Shaping a minibinder against a D-alanyl carrier protein

A conserved serine at the start of a helix marks this site on D-alanine--poly(phosphoribitol) ligase subunit 2 from Cyanophyceae. In carrier proteins of this family, that serine bears the phosphopantetheine arm.

Target sequence: MTAEEIKPKIYSVVLSILPNTTEDQIADDSDIFALGLDSVNAMNLIFQLQDEFGVQFDMGEINLDNFRTVANIEELLKSKQSA

Starting binder, 69 residues in three helices: SNDNDPAEIRRLRRMIRRFLREIAAIPGLTGKEKRYLRKLKRALRRARSVAALRRVARAAKFFLQVLQR

Backbone model:
Amino acid sequence: MTAEEIKPKIYSVVLSILPNTTEDQIADDSDIFALGLDSVNAMNLIFQLQDEFGVQFDMGEINLDNFRTVANIEELLKSKQSA
Amino acid sequence: SNDNDPAEIRRLRRMIRRFLREIAAIPGLTGKEKRYLRKLKRALRRARSVAALRRVARAAKFFLQVLQR
């Protein structure tokens, strides 16, 4: 999957789970957890990213920083694509 | 890796139980959060393989981290 395909999919997933957030309210460096994401819907973020991209995140990859921003999620997914 | 390795199963169950104890100790969990904790406890009881236990461990770890943010 190319870089042009990754970011739009990330935005689609993130916007689907954020209450009351529209596309113009989120940027690559926006803190997703600060935008009203409750703890259970944060779990859904991980599950939906895995489903959308056909990947499983390892225990070492599961941390808040990797999923805090669209930019961080993109970097993580790119690193798994290279493996 | 061996999906039925008894040592790895024991290790993962201990790890998950630690995460679940830490989650349970967080004051002020909402009803939705308490229900998700119960879901994780059920998943631990039902998990019979290394692969299943790893899935539960990842979920419990992340839930703990999000709750502690």
């Amino acid at each position: 999957m190319t870089a042009e395909e990754i970011k739009p999919k990330i935005y689609s997933v993130v916007l689907s789970i954020l209450p009351n957030t529209t596309e113009d309210q989120i940027a690559d460096d926006s803190d997703i957890f600060a935008l009203g994401l409750d703890s259970v819907n944060a779990m859904n973020l991980i599950f939906q990213l895995q489903d959308e991209f056909g990947v499983q995140f390892d225990m070492g990859e599961i941390n808040l920083d990797n999923f805090r921003t669209v930019a961080n999620i993109e970097e993580l997914l790119k690193s798994k694509q290279s493996a | 890796s061996n999906d039925n390795d008894p040592a790895e199963i024991r290790r993962l169950r201990r790890m998950i139980r630690r995460f679940l104890r830490e989650i349970a100790a967080i004051p002020g969990l909402t009803g939705k959060e308490k229900r998700y904790l119960r879901k994780l406890k059920r998943a631990l009881r039902r998990a019979r393989s290394v692969a299943a236990l790893r899935r539960v461990a990842r979920a419990a770890k992340f839930f703990l981290q999000v709750l502690q943010r």

All structures and binding effects described here were computed, and none was measured. Each variant was made from, and compared with, the best design so far, called the parent.

The first variant changed alanine 24 to serine and alanine 51 to arginine. Predicted binding was about the same. Neither position, in helices 1 and 3 respectively, made steady contact with the target before or after, and the parent was kept.

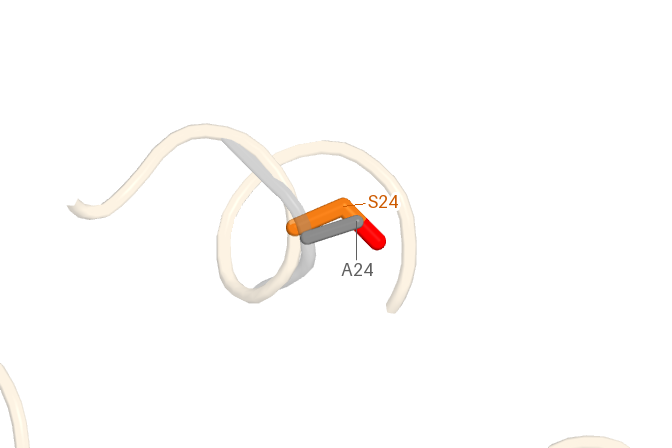
Alanine 24 to serine, with the old side chain gray and the new one orange; target residues, blue in close-ups, are too distant to appear. Dashes in these pictures mark polar contacts in a single prediction; the description keeps to bonds found in a majority of the models.

With methionine 15 to glutamate and alanine 59 to glutamate, the binder was expected to bind much as before. Position 15 lost a glancing contact with target Met59, while the binder's Glu59 reached target Met43 and Phe47. Binder Lys61 and Phe62 each shed an interaction, so gains and losses may have balanced. Neither replacement was retained.

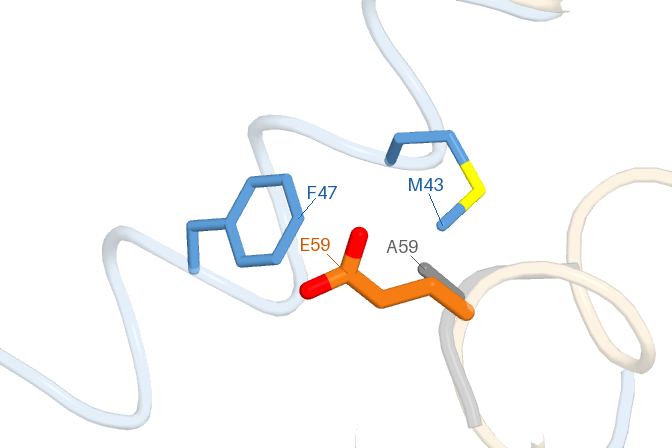
Alanine 59 to glutamate, beside target Met43 and Phe47.

Under glutamate 33 to phenylalanine and arginine 69 to tyrosine, predicted binding was greatly impaired. Binder Glu33 in helix 2 had hydrogen-bonded to the target's conserved Ser39, which a phenylalanine side chain cannot do. The terminal Arg69 had lain against target Phe33 and bonded to the backbone of target Leu37. The variant could not be placed reliably on the target, and either replacement could have been responsible.

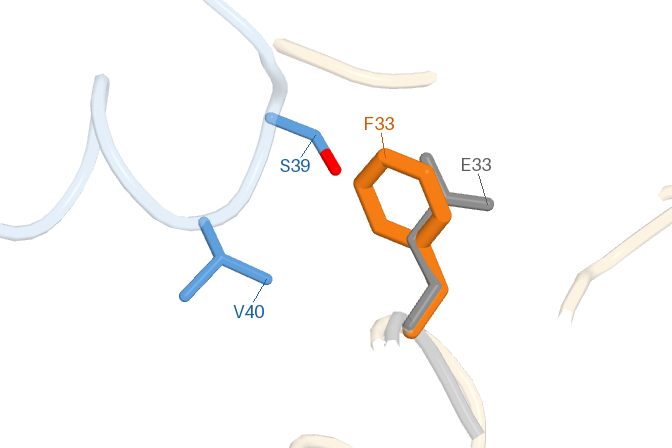
Glutamate 33 to phenylalanine, laid onto the parent's pose near target Ser39 and Val40.

Consider glutamate 33 to tyrosine with tyrosine 36 to lysine, which made modelled binding far worse. Binder Tyr36 had covered target Val40 and Met43, a nonpolar patch ill suited to a charge. The pair removed both that ring and the carboxylate facing target Ser39, and no dependable complex emerged.

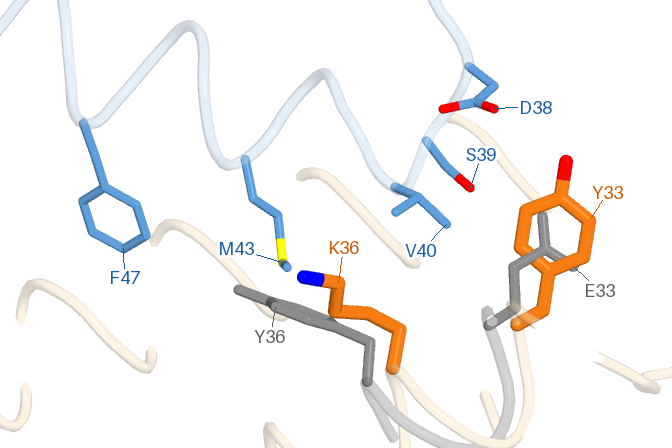
Tyrosine 36 to lysine and glutamate 33 to tyrosine, with target Ser39, Val40 and Met43.

The predicted effect on affinity of glutamate 33 to valine and phenylalanine 62 to tyrosine was strongly detrimental. Binder Phe62 in helix 3 had occupied a pocket whose lining included target Phe33, Ala42, Ile46, Ile62, Leu64 and Phe67. Burying a hydroxyl there could be costly, but the variant's placement was uncertain, and the simultaneous loss of the binder's Glu33 prevented separate blame.

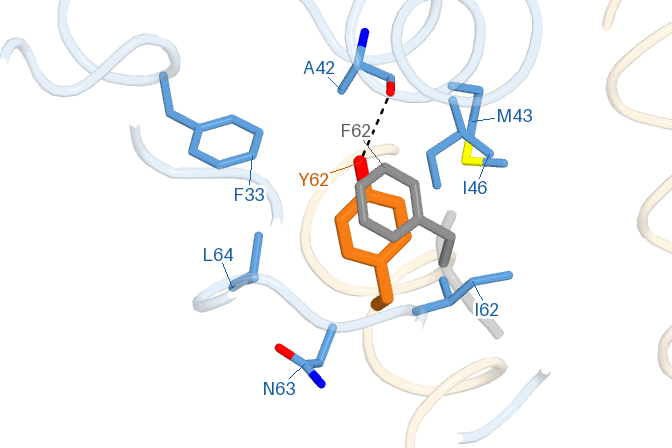
Phenylalanine 62 to tyrosine, among target Phe33, Ala42, Ile46, Ile62 and Leu64.

Next came phenylalanine 19 to lysine and arginine 69 to glutamate. Together they hurt predicted binding. Binder Phe19 in helix 1 had rested on target Met59, whereas lysine found no steady partner. At the binder's tail, Glu69 exchanged contacts with target Phe33 and Leu37 for packing against target Leu64 and a salt bridge to target Arg68. The new charge pair apparently did not repay the losses.

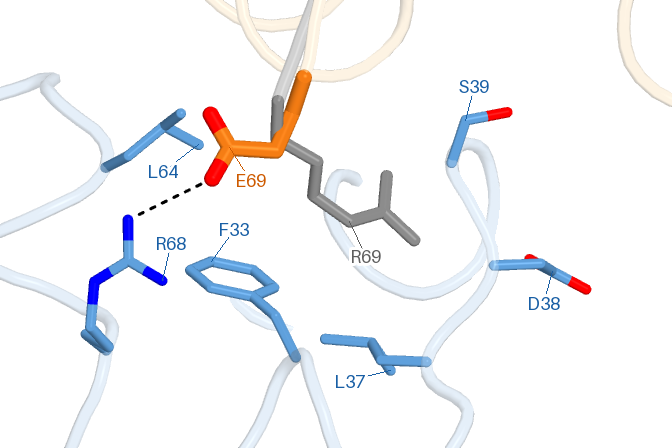
Arginine 69 to glutamate, with target Phe33, Leu37, Leu64 and Arg68.

Given arginine 58 to tyrosine and valine 66 to threonine, the binder was predicted to bind far less readily. In helix 3, Tyr58 still touched target Met59 and Ile62 but lacked arginine's hydrogen bonds to target Gln56 and the Phe57 backbone. Binder Thr66 formed hydrogen bonds to target Ser39, while binder Glu33 lost its own. The threonine may have competed for the serine, a reminder that a new hydrogen bond need not be a net gain.

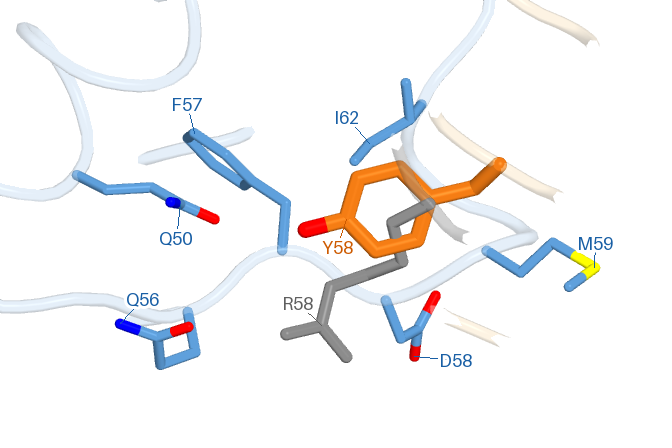
Arginine 58 to tyrosine, near target Gln56, Phe57, Met59 and Ile62.

Computed binding under alanine 59 to isoleucine and phenylalanine 63 to serine was severely impaired. Binder Ala59 had only grazed target Met43 and Phe47, while binder Phe63 had covered target Ser39 and Met43. Crowding at one position or a gap at the next turn of helix 3 was plausible, but there was no trustworthy complex to distinguish them. The starting design remained the parent.

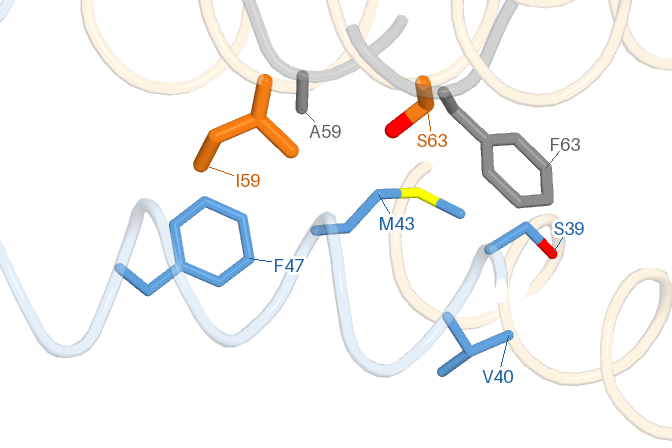
Phenylalanine 63 to serine and alanine 59 to isoleucine, with target Ser39, Val40, Met43 and Phe47.

Consider arginine 58 to isoleucine with glutamine 65 to isoleucine, which improved predicted binding. Binder Ile58 gave up arginine's hydrogen bonds but kept contact with target Met59 and Ile62, so those bonds were evidently dispensable. Binder Ile65 settled against target Ile62 and Leu64, which glutamine had scarcely reached. Elsewhere, binder Ala59 met target Phe47 and binder Val66 met target Phe33. Helix 3 seemed to fit the hydrophobic surface better, and both replacements entered the new parent.

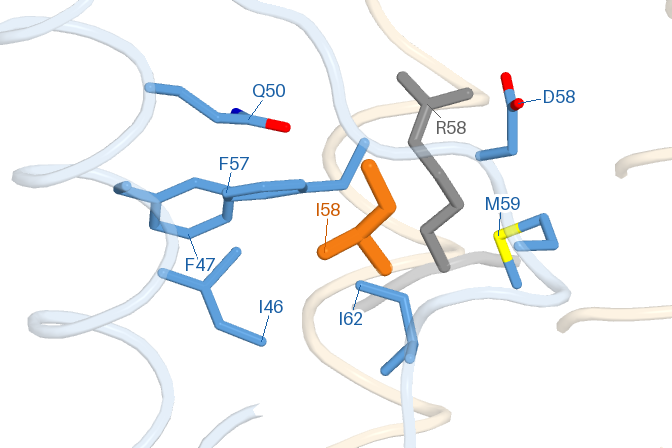
Arginine 58 to isoleucine, with target Ile46, Phe47, Met59 and Ile62.

For arginine 54 to leucine and isoleucine 65 to alanine, the expected effect on affinity was beneficial. Binder Arg54 had only brushed the target, whereas leucine lay against target Gln56 and Met59, giving the methionine another nonpolar neighbour. Binder Ala65 kept contact with target Leu64 but released target Ile62. The gain could have come from added packing, reduced bulk or both, and this variant became the parent.

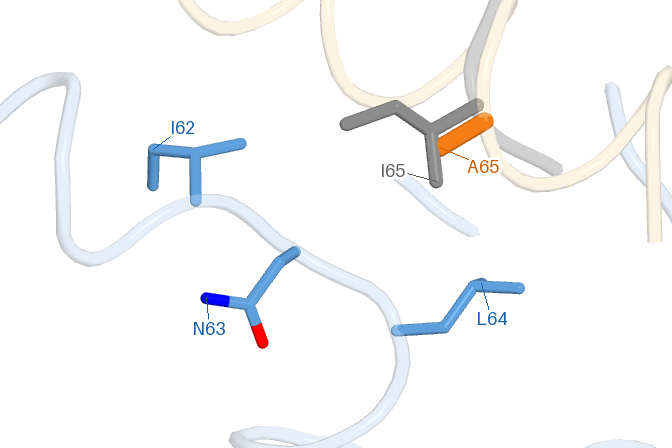
Isoleucine 65 to alanine, beside target Ile62, Asn63 and Leu64.

Another variant changed aspartate 3 to serine and alanine 52 to proline. Modelled binding hardly moved. Neither the loop position near the amino terminus nor the position early in helix 3 had a steady target partner in either form. The parent stood.

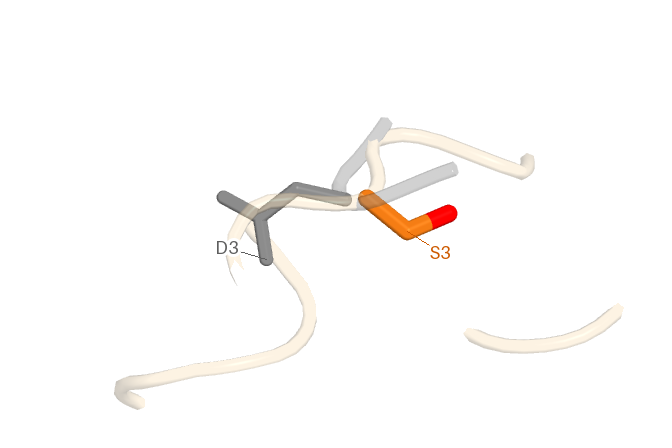
Aspartate 3 to serine, with no target residue near enough to draw.

With isoleucine 58 to tyrosine and lysine 61 to histidine, the binder was expected to bind much less readily. In the current parent, Ile58 nestled against target Ile46, Phe47 and Ile62; tyrosine lay instead against target Asp58, Met59 and Ile62. Binder Lys61 had donated hydrogen bonds to the backbone of target Met59 and Ile62, and the shorter histidine made neither. Both losses may have mattered, and the pair was discarded.

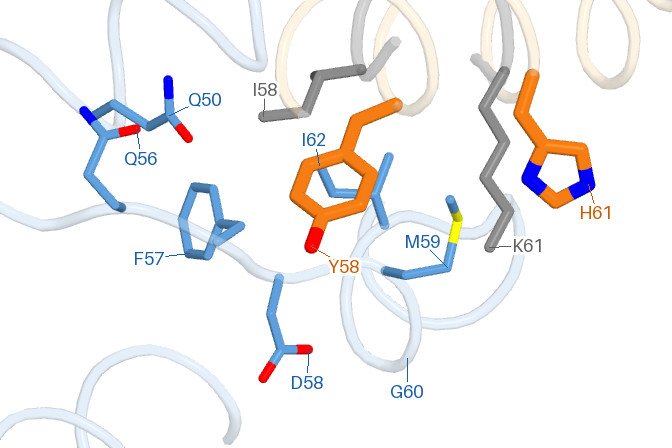
Isoleucine 58 to tyrosine and lysine 61 to histidine, near target Asp58, Met59 and Ile62.

Under lysine 32 to arginine and arginine 55 to lysine, predicted binding was preserved. Binder Arg32 maintained the salt bridge to target Asp38 and the contact with target Val40, suggesting that either positive side chain could serve. Binder Lys55 touched target Phe47 more lightly than arginine had. The parent was unchanged.

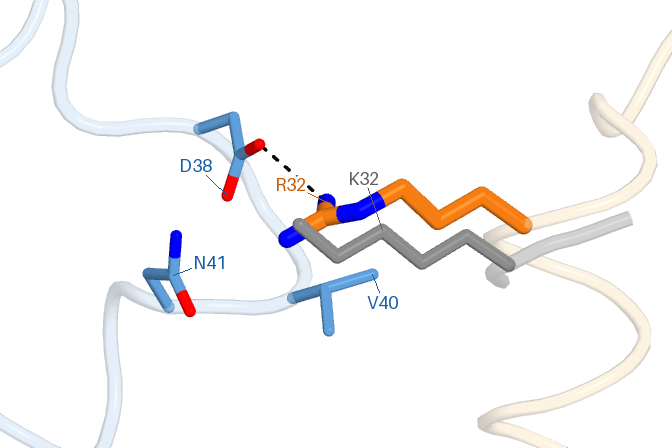
Lysine 32 to arginine, with target Asp38, Val40 and Asn41.

Consider alanine 24 to serine with tyrosine 36 to phenylalanine, which improved computed binding. Binder Phe36 covered target Val40 and Met43 as tyrosine had, but without a hydroxyl beside that nonpolar patch. Binder Ser24 made no steady contact and had belonged to a neutral pair earlier, so the ring was the likelier cause, although it was not tested alone. Both replacements were carried forward.

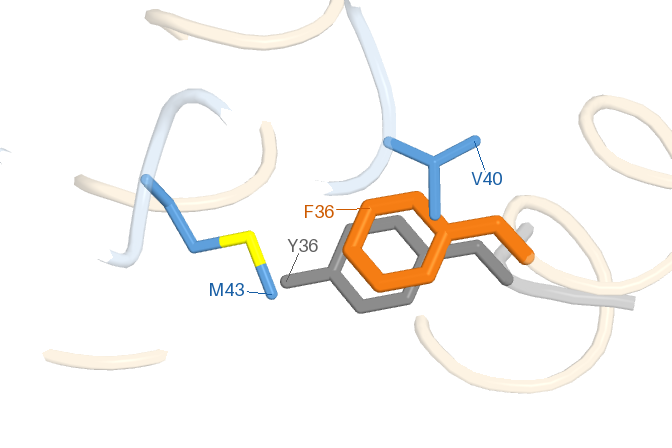
Tyrosine 36 to phenylalanine, against target Val40 and Met43.

The modelled effect on affinity of alanine 57 to leucine and alanine 65 to isoleucine was sharply detrimental. Binder Leu57 touched target Met59, as alanine had, but binder Met15 and Leu54 lost their hold on that methionine. Binder Ile65 regained target Ile62. Since this isoleucine had appeared in an earlier improvement, crowding by the leucine was the more plausible explanation. Neither was kept.

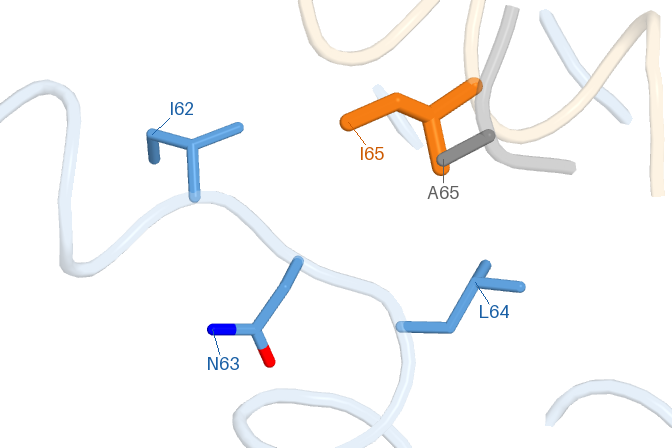
Alanine 65 to isoleucine, beside target Ile62, Asn63 and Leu64.

Then came alanine 59 to leucine and arginine 69 to leucine. They hurt predicted binding badly. Binder Leu59 retained contact with target Met43, and binder Leu69 touched target Leu64 as well as Phe33. In the binder's helix 2, however, Glu33 lost its hydrogen bond to target Ser39, and Phe36 left target Val40 and met target Phe47. Added bulk may have shifted that helix, and the parent was retained.

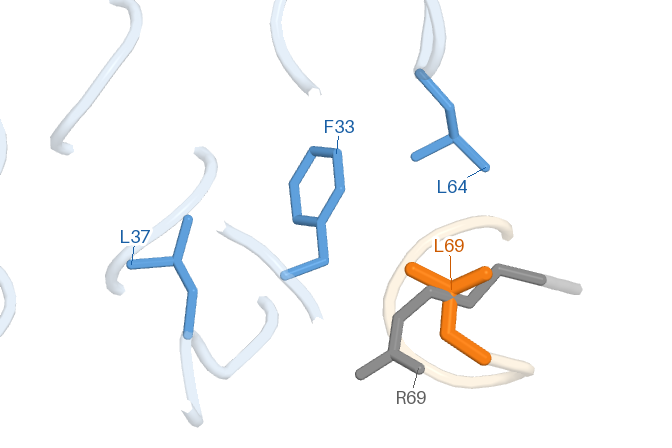
Arginine 69 to leucine, with target Phe33, Leu37 and Leu64.

Carrying phenylalanine 19 to arginine and phenylalanine 36 to isoleucine, the binder was predicted to bind far more weakly. Binder Arg19 only skimmed target Met59, echoing the lost packing with lysine there. Binder Ile36 still reached target Val40 and Met43, but the salt bridge from binder Lys32 to target Asp38 disappeared. The two rings may have helped seat their helices, and both stayed in the parent.

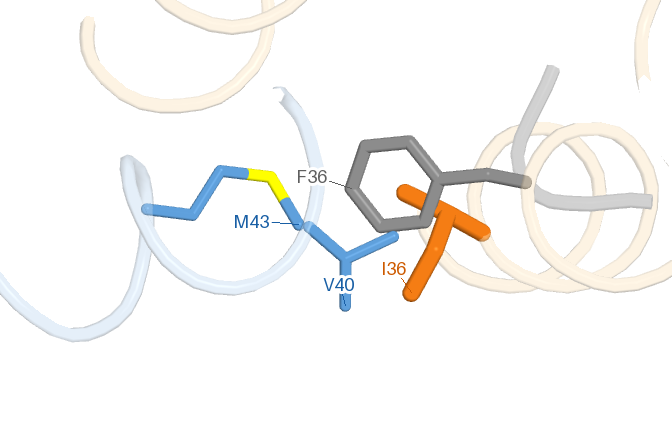
Phenylalanine 36 to isoleucine, against target Val40 and Met43.

Expected binding under leucine 54 to asparagine and arginine 55 to alanine was greatly impaired. The binder's polar Asn54 lost target Gln56 and hardly reached target Met59, while its Ala55 no longer met target Phe47. Binder Ile58 also parted from target Ile46. Smaller or more polar side chains probably loosened this end of helix 3, and the variant was set aside.

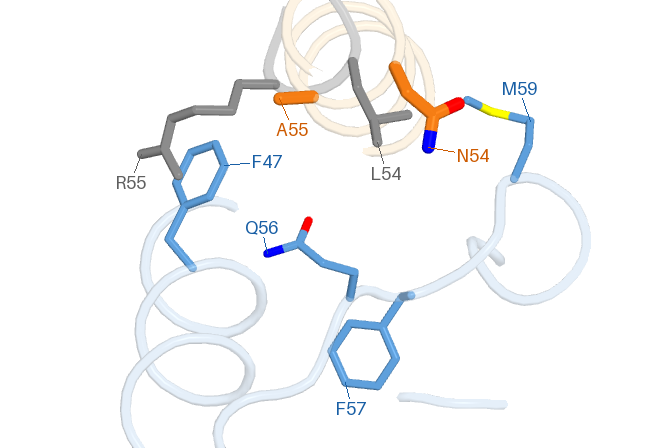
Leucine 54 to asparagine and arginine 55 to alanine, with target Phe47, Gln56, Phe57 and Met59.

The best design overall carried alanine 24 to serine, tyrosine 36 to phenylalanine, arginine 54 to leucine, arginine 58 to isoleucine and glutamine 65 to alanine. Its predicted binding was far better than that of the starting design, and its interface was modelled with confidence.

Final sequence: SNDNDPAEIRRLRRMIRRFLREISAIPGLTGKEKRFLRKLKRALRRARSVAALLRVAIAAKFFLAVLQR

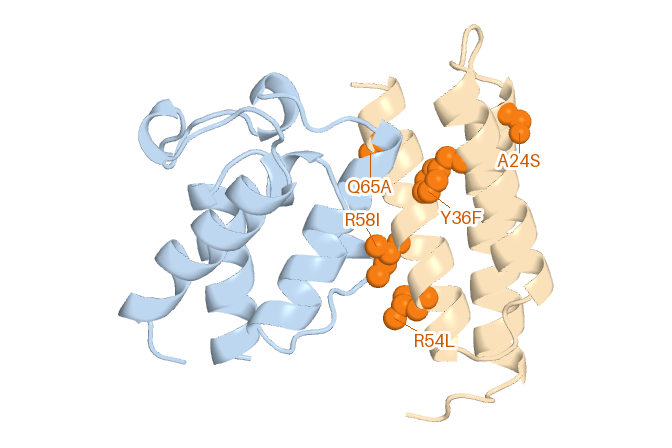
The final complex, with the target pale blue, the binder pale orange and side chains that differ from the start as orange spheres.

Because replacements came in pairs, the preferences at single positions remained inferences. The predictions favored a largely hydrophobic face on binder helix 3, with Phe62 in the pocket bounded by target Phe33, Ile46, Leu64 and Phe67, an isoleucine at 58 against target Ile46, Phe47 and Ile62, and Phe63 and Val66 beside target Ser39. They favored surrounding target Met59 with the binder's nonpolar Phe19 and Leu54, and covering target Val40 and Met43 with a phenylalanine at binder position 36.

The favored polar contacts joined binder Glu33 to target Ser39, a lysine or arginine at binder position 32 to target Asp38, and binder Lys61 to the target backbone. Arginine was best kept at the binder's tail and alanine at its positions 57, 59 and 65. The changes to avoid in the binder, each seen in pairs with poorer predicted binding, included a positive charge at 19, tyrosine at 58 or 62, leucine at 57, leucine or isoleucine at 59, loss of the ring at 36 or 63, and loss of Glu33.